# Side-chain preferences of an antibody Fv modelled against an MbtH-like protein

The binder covers a surface of an MbtH-like domain-containing protein made up of β-strands, a neighbouring helix and their flanking loops. This surface mixes aromatic and aliphatic side chains with charged groups and exposed backbone. All structures and binding changes described here come from computational prediction, and none has been observed experimentally.

Target sequence: MSDSEDSETIFRVVVNHEEQYSIWPATRDLPLGWRAEGTEGTRAACLQHIEKVWTDMRPLSLRQAMDGQGGQ

Starting Fv: VH: EVKLVESGGGLVQPGGSLRLACATSGFESLISTMSWVRQPPGKALEWLGFIVLGPSLGTTEYSASVKGRFTISRDNSQSSLYLQMNTLRAEDSATYYCAREGFGGGKAFEYWGQGTLVTVSA VL: DIVMTQSPSSLAVSAGEKVTMNCKSSQSLLYSKNGKNYLAWYQQKPGQSPKLLIYWASTRASGVPDRFTGSGSGTDFALTISSVQAEDLAVYYCKQDYVLDTFGGGTKLEIK

Predicted starting complex, target first:
Amino acid sequence: MSDSEDSETIFRVVVNHEEQYSIWPATRDLPLGWRAEGTEGTRAACLQHIEKVWTDMRPLSLRQAMDGQGGQ
Amino acid sequence: EVKLVESGGGLVQPGGSLRLACATSGFESLISTMSWVRQPPGKALEWLGFIVLGPSLGTTEYSASVKGRFTISRDNSQSSLYLQMNTLRAEDSATYYCAREGFGGGKAFEYWGQGTLVTVSA
Amino acid sequence: DIVMTQSPSSLAVSAGEKVTMNCKSSQSLLYSKNGKNYLAWYQQKPGQSPKLLIYWASTRASGVPDRFTGSGSGTDFALTISSVQAEDLAVYYCKQDYVLDTFGGGTKLEIK
């Protein structure tokens, strides 16, 4: 385990139920409340991916409240 | 405008501890990383570790040279970042910088503080 | 761990001359999924903090003069200054950010 892990640190993109994003080391168990989004890569590539896909940074619950209030 | 200001450097004896701070401003709730980098006098730059900045998950990673001795953390507002240095050695003497990737991440260390000097001496 | 080797360790040139300095990594920095090389160049003038010049091997950072050119791919990279100026007196560092981050040992540029 340690020899293959010592070669490189690979990250995965993680997302929570509020559609907020972060990165997490691919070799560690996912933190509570976060799931794998499906993208893996270098730190930089994961951050660049998040920049492309996370276009509304408001938490999901806030977005739904505002859209329901703003008349759909 | 983005600003980074390090503080907390000084003289410390071997085996001692020191906590450095990086005051940050001009950053939004963008996903990015903040790194600590050091430079012994007259020597090359050395990366120490990073912390992810963003809404809730502050993932950290460290260089092998400091893993287990140094800890990076942030306050709840993310306006201050910290480097806790324990079990200090003479070879830890350096100017310590905080540095941040450009907005959106992945664009190398675009922002740097002025550095704070740490001297470990008996 | 990725080892970064810079050469030469120092050089001196006259103003207006062309300078090329090299950076070699112990493994490829090319990320096949996006075609980018995760290699950056930093300039550190005496008594100052480092300044980003180049990222992704060849992309100039904002405000960097076009006389600075990054090139190379995989394991071999170069920084070229097409017409050196007096203010270019500095140490130049390459840094990989493919697997965490590693700086090279630096190349010191002096102006005769």

Binder residues carry the prefix HC (heavy chain) or LC (light chain), and unprefixed residues belong to the target. Numbering is sequential along each chain. Each mutant is built on the current lead, the best design up to that point, and compared with it.

## The light-chain loops and the CDR-H2 tip

With LC Y38->R and LC W56->Y, predicted binding is far weaker than that of the starting design, which remains the lead. Originally, LC Y38 rests on A44 in the target helix and LC W56 grazes Q48. The mutant yields no reliable pose, so its contacts cannot be read. A positive charge may be ill suited to the small nonpolar patch at A44, but the replacements cannot be judged separately.

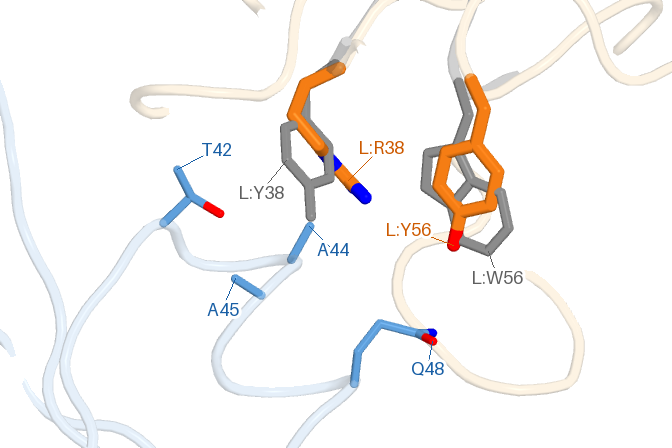
LC Y38->R and LC W56->Y are laid onto the earlier pose near T42, A44, A45 and Q48, with old side chains gray, new ones orange and target residues blue. In every panel, a dashed line is a polar contact in that particular model; some don't hold up in repeat predictions, and the text doesn't count them.

Against the current lead, HC S56->G likely wins on binding and is carried forward. The serine in CDR-H2 lies against W34, whereas the glycine only brushes Q20, Y21, W34 and W54. Nearby, HC T59 gains packing on I23. Glycine permits backbone angles that other residues disfavor, so the benefit may come from letting the loop settle against the target strand.

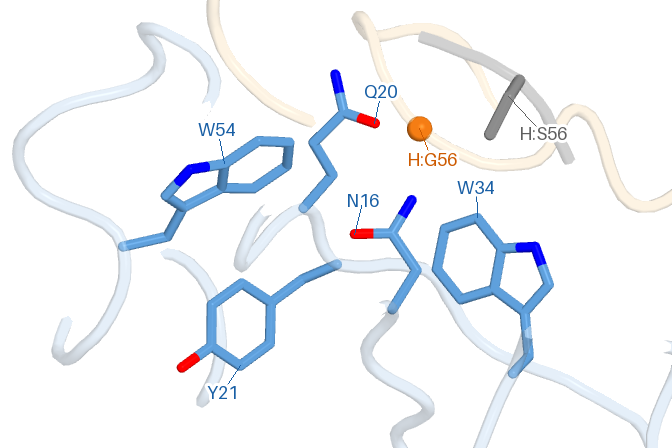
HC S56->G is shown with target residues N16, Q20, Y21, W34 and W54.

The mutant combining HC G56->D and LC Y38->F is predicted to underperform the current lead and is set aside. The phenylalanine keeps the tyrosine's contacts with T42 and A44, and the aspartate only skims N16, Q20 and W34. CDR-H2 rearranges: HC P55 trades M57 for Q20, HC T59 leaves I23, and HC L57 packs on S22 but loses its backbone hydrogen bond to it. These changes point toward the aspartate, without isolating it.

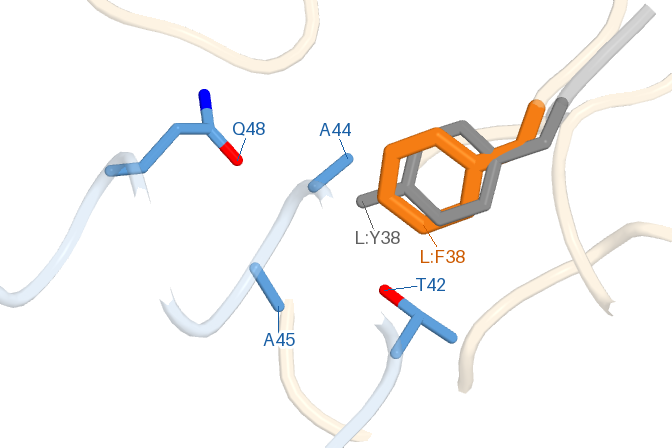
LC Y38->F is shown with T42, A44, A45 and Q48.

## CDR-H3, CDR-H1 and CDR-L1 around the helix

The HC K107->G and LC Y31->F mutant behaves in the model as an improved binder and becomes the current lead. The CDR-H3 lysine has no stable target contact, while the glycine lightly touches R43 and A44. In CDR-L1, phenylalanine covers E8, G41, T42 and A45 just as tyrosine does, and LC Y38 exchanges packing on A44 for a hydrogen bond to T42. Removing a long, positive side chain near R43 plausibly helps, although the gain belongs to the pair.

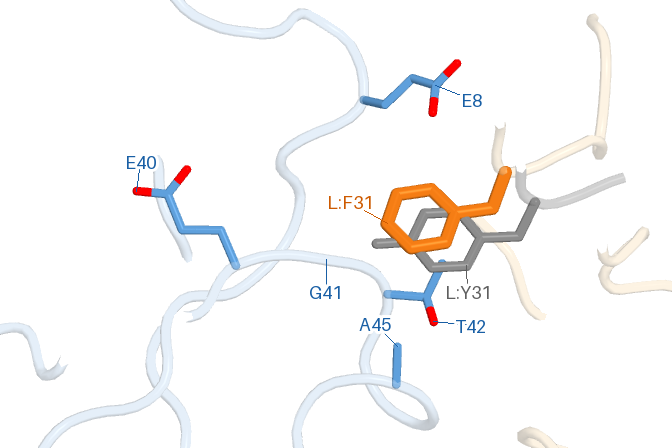
LC Y31->F is shown with E8, E40, G41, T42 and A45.

For HC T33->I with LC N34->T, expected binding falls far below that of the current lead, and neither is kept. The isoleucine retains the threonine's contact with R43 and adds L47. LC T34 grazes A45, as the asparagine does, and also Q48. LC Y38 returns to A44 and loses its bond to T42, LC Y98 gains E8, and HC P55 leaves M57. These modest shifts do not explain so large a loss.

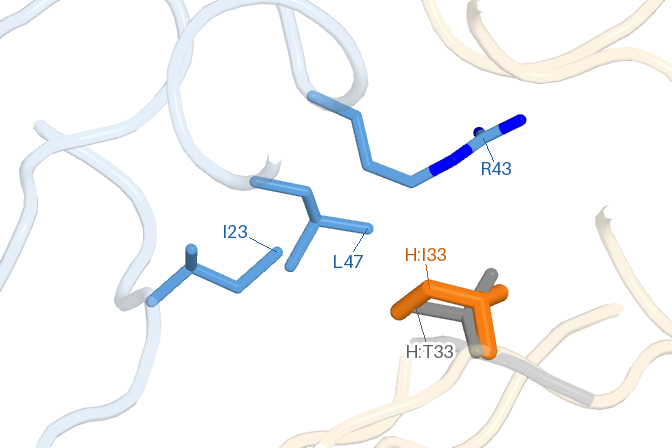
HC T33->I is shown with I23, R43 and L47.

HC F103->P together with HC G106->I likely beats the current lead, and both are carried forward. The proline gives up most of the phenylalanine's packing on E51, and the isoleucine, like the glycine, hardly reaches A44. Between them, however, the backbone of HC G104 gains hydrogen bonds to Q48 and E51, while LC Y38 swaps its T42 bond for packing on A44. Proline and β-branched isoleucine both restrict backbone motion, so together they may hold CDR-H3 in a shape that suits the helix's polar groups.

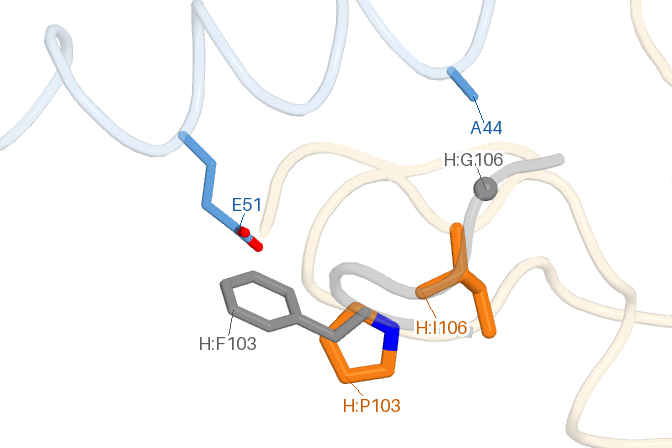
HC F103->P and HC G106->I are shown with A44 and E51.

## The strand edge and the flanks of the site

With HC P55->V and HC T59->I, the binder is predicted to underperform the current lead by a wide margin, and the pair is dropped. The valine contacts Q20 in place of the proline's W54 and M57. The isoleucine still lies on W24 and P25 but lacks the threonine's hydrogen bond to the I23 backbone. HC L57 gains P31, yet backbone bonds from HC L57 to S22 and HC T60 to R28 disappear, as does packing of HC E61 on F11. The polar attachment along this strand appears to loosen.

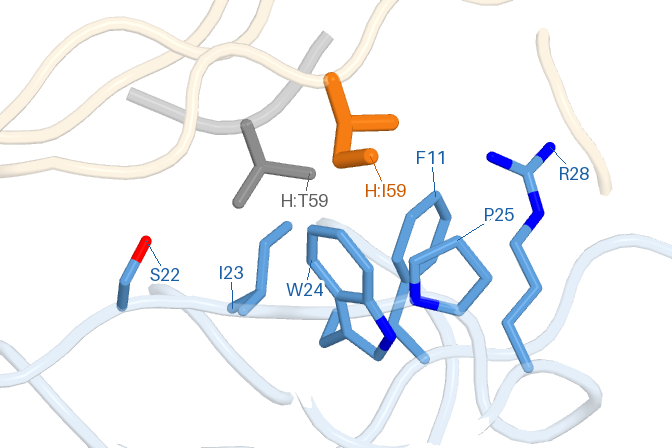
HC T59->I is shown with F11, S22, I23, W24, P25 and R28.

HC L30->Q behaves in the model like the current lead and is not adopted. The CDR-H1 leucine only grazes M57, and the glutamine makes similarly faint contact with E51 and M57. Neither engages the target closely, which probably explains why polarity matters little here.

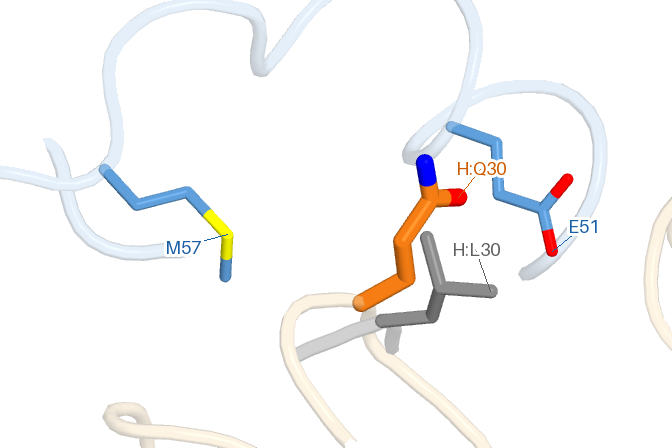
HC L30->Q is shown with E51 and M57.

For LC Y38->M, predicted binding is about equal to that of the current lead, so the tyrosine stays. Methionine keeps the contact with T42 and loses A44, while LC K33 gains a hydrogen bond to the E40 backbone. An aromatic ring thus seems dispensable when another largely nonpolar side chain covers T42.

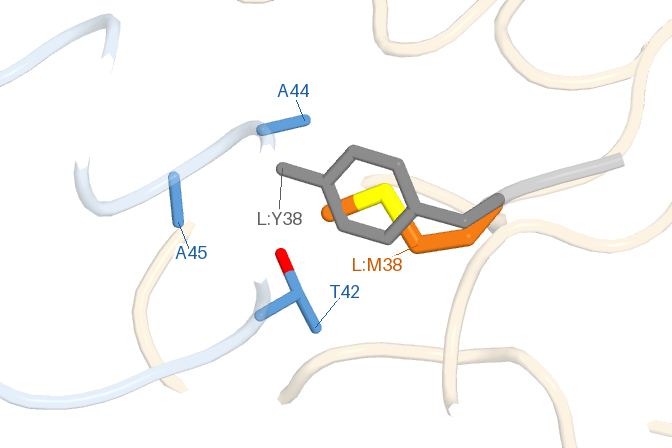
LC Y38->M is shown with T42, A44 and A45.

Against the current lead, HC T59->V likely loses on binding and is discarded. Valine has nearly the shape of threonine and preserves packing on W24 and P25, but it has no hydroxyl to bond with the I23 backbone. HC L57 gains packing on S22 and P31, while HC P55 loses M57 and HC E61 loses P25. This single replacement, consistent with the isoleucine mutant, suggests that the hydroxyl matters.

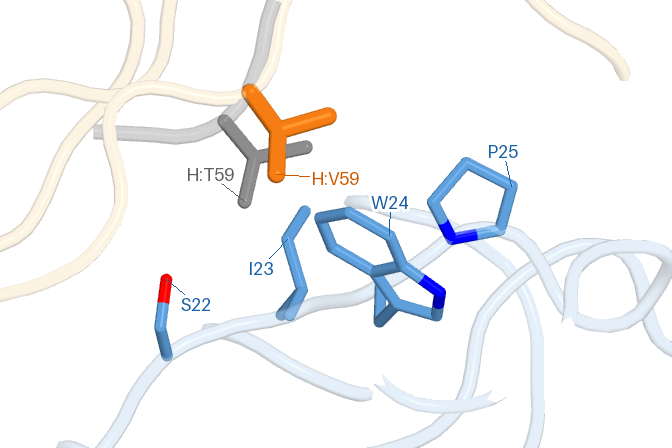
HC T59->V is shown with S22, I23, W24 and P25.

The HC L30->R and LC F31->Y mutant is predicted to perform like the current lead and is not retained. The arginine only brushes E51 and M57, forming no salt bridge. The restored tyrosine keeps the ring's contacts with E8, G41, T42 and A45 and adds a hydrogen bond to the E40 backbone, while HC T59 gains packing on I23. Either ring appears acceptable, hinting that the earlier gain owes more to HC K107->G.

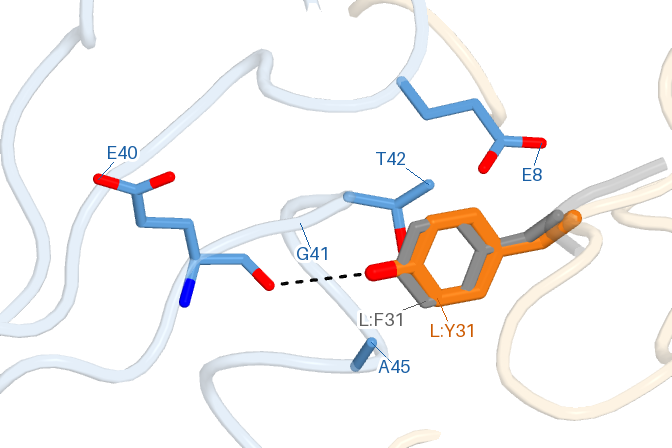
LC F31->Y is shown with E8, E40, G41, T42 and A45.

## The region around R43 and the adjoining heavy-chain loops

With HC E101->Y and LC L30->F, the Fv behaves in the model as a severely compromised binder, and the lead is unchanged. HC E101 forms a salt bridge with R43, whereas the tyrosine packs against and hydrogen-bonds to Q48. LC L30 grazes E8, but the phenylalanine finds no stable partner. The pose shifts, breaking backbone bonds from HC T60 to R28 and HC G107 to R43 and parting LC F31 from E8. Loss of the charge pair is the likeliest cause, though it is not tested alone.

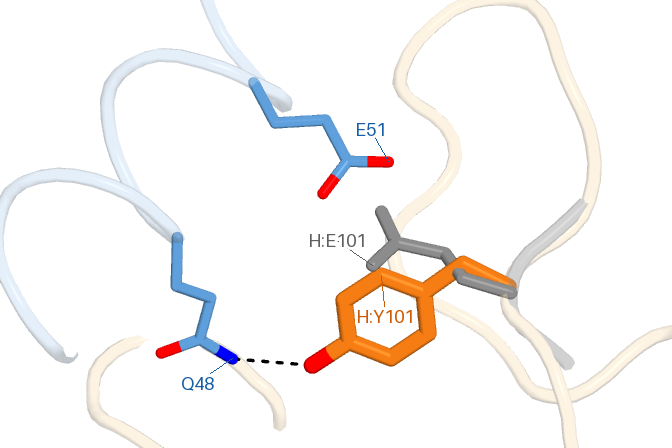
HC E101->Y is shown near Q48 and E51, with the old binder laid onto the new pose.

For HC P55->A with LC V99->Y, expected binding matches that of the current lead, and neither is adopted. The alanine contacts S22 instead of W54 and M57, and HC L57 also gains packing on S22. In CDR-L3, tyrosine rests on I10 just as valine does. Unless opposing effects cancel, both positions tolerate a change in size.

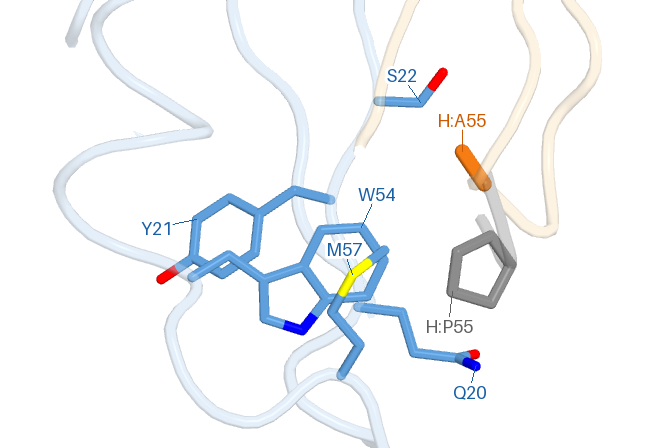
HC P55->A is shown with Q20, Y21, S22, W54 and M57.

HC F50->A together with HC V52->T likely loses to the current lead and is set aside. The phenylalanine spans F11, I23 and R43, while alanine makes no lasting contact. The valine packs on I23, but the more polar threonine only skims S22 and I23. HC L57 gains packing on S22, which apparently cannot make up for thinner coverage of this hydrophobic patch.

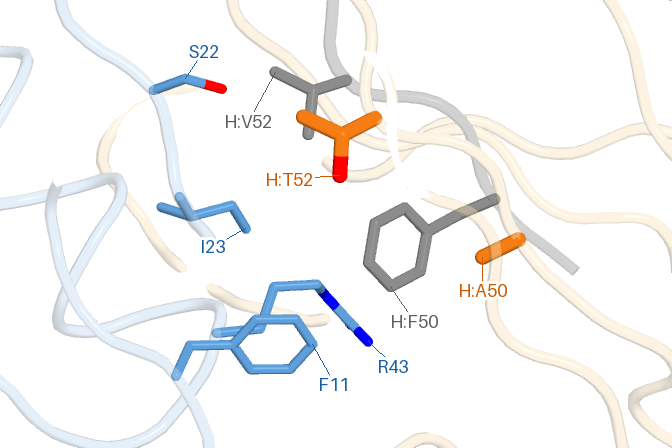
HC F50->A and HC V52->T are shown with F11, S22, I23 and R43.

The mutant with HC L30->K and HC T33->I is predicted to perform on a par with the current lead and is not kept. Where leucine grazes M57, lysine lies along E51, W54 and M57 and hydrogen-bonds to the E51 and W54 backbones. The isoleucine again adds L47 to the contact with R43. These extra contacts bring no net gain. The isoleucine's earlier poor result may therefore reflect LC N34->T or the different background, unless the lysine offsets a penalty here.

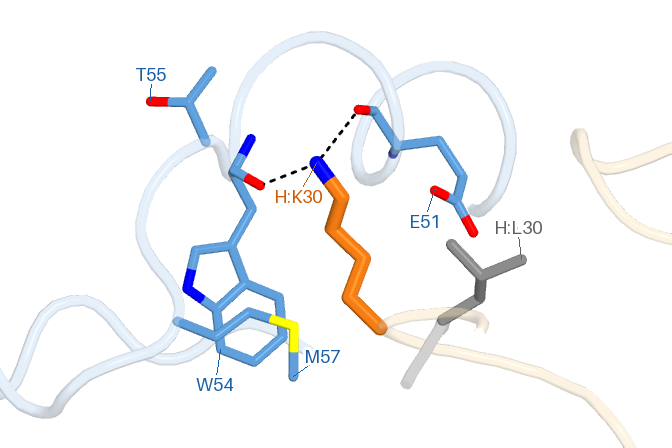
HC L30->K is shown with E51, W54, T55 and M57.

HC P55->T behaves in the model as a binder equivalent to the current lead, so the proline stays. Threonine keeps W54, trades M57 for S22 and hydrogen-bonds to the Y21 backbone, while HC L57 gains packing on S22 and P31. The new contacts seem to balance the lost one. Since alanine is also tolerated here, proline itself appears unnecessary.

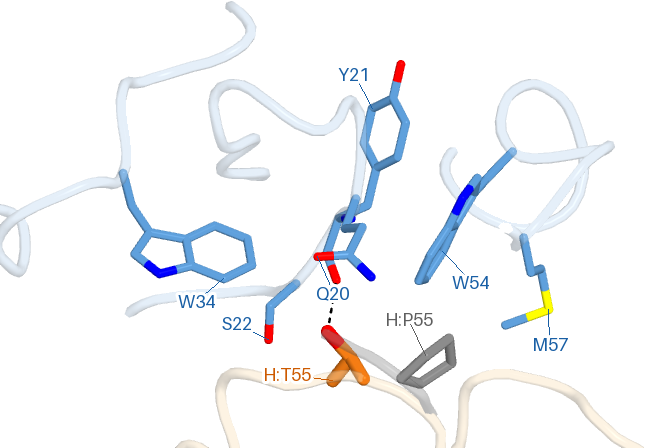
HC P55->T is shown with Q20, Y21, S22, W34, W54 and M57.

## The interface as a whole

The best design carries HC S56->G, HC F103->P, HC G106->I, HC K107->G and LC Y31->F. It is predicted to bind far better than the starting Fv, and its interface is modelled with confidence.

Final Fv: VH: EVKLVESGGGLVQPGGSLRLACATSGFESLISTMSWVRQPPGKALEWLGFIVLGPGLGTTEYSASVKGRFTISRDNSQSSLYLQMNTLRAEDSATYYCAREGPGGIGAFEYWGQGTLVTVSA VL: DIVMTQSPSSLAVSAGEKVTMNCKSSQSLLFSKNGKNYLAWYQQKPGQSPKLLIYWASTRASGVPDRFTGSGSGTDFALTISSVQAEDLAVYYCKQDYVLDTFGGGTKLEIK

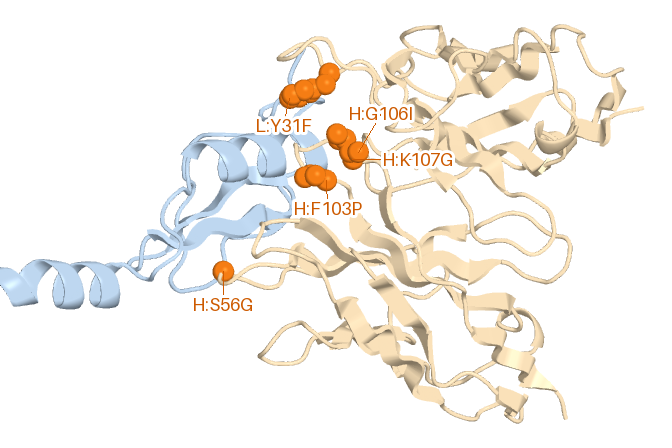
The final complex is shown with the target pale blue, the binder pale orange and side chains that differ from the start as orange spheres.

The predictions favor acidic partners for the target's arginines: HC E101 and LC D101 at R43, and HC E61 at R28, although the latter two binder positions are untested. They also favor hydrophobic cover of F11 and I23 by HC F50 and HC V52. Along the strand, the preferred features are glycine at HC 56, the HC L57 backbone bond to S22, and a hydroxyl at HC 59 for the I23 backbone.

At the helix, the model prefers a CDR-H3 whose backbone reaches R43, Q48 and E51, as it does with HC P103, HC I106 and HC G107. Either phenylalanine or tyrosine serves at LC 31, and tyrosine or methionine at LC 38. HC 30, HC 55 and LC 99 accept several side chains, but added contacts there bring no predicted gain.

The predictions argue against removing the HC 59 hydroxyl. On the less direct evidence of paired replacements, they also disfavor losing the HC 101 charge, weakening the HC 50 and HC 52 packing, and introducing aspartate at HC 56, arginine at LC 38 or threonine at LC 34.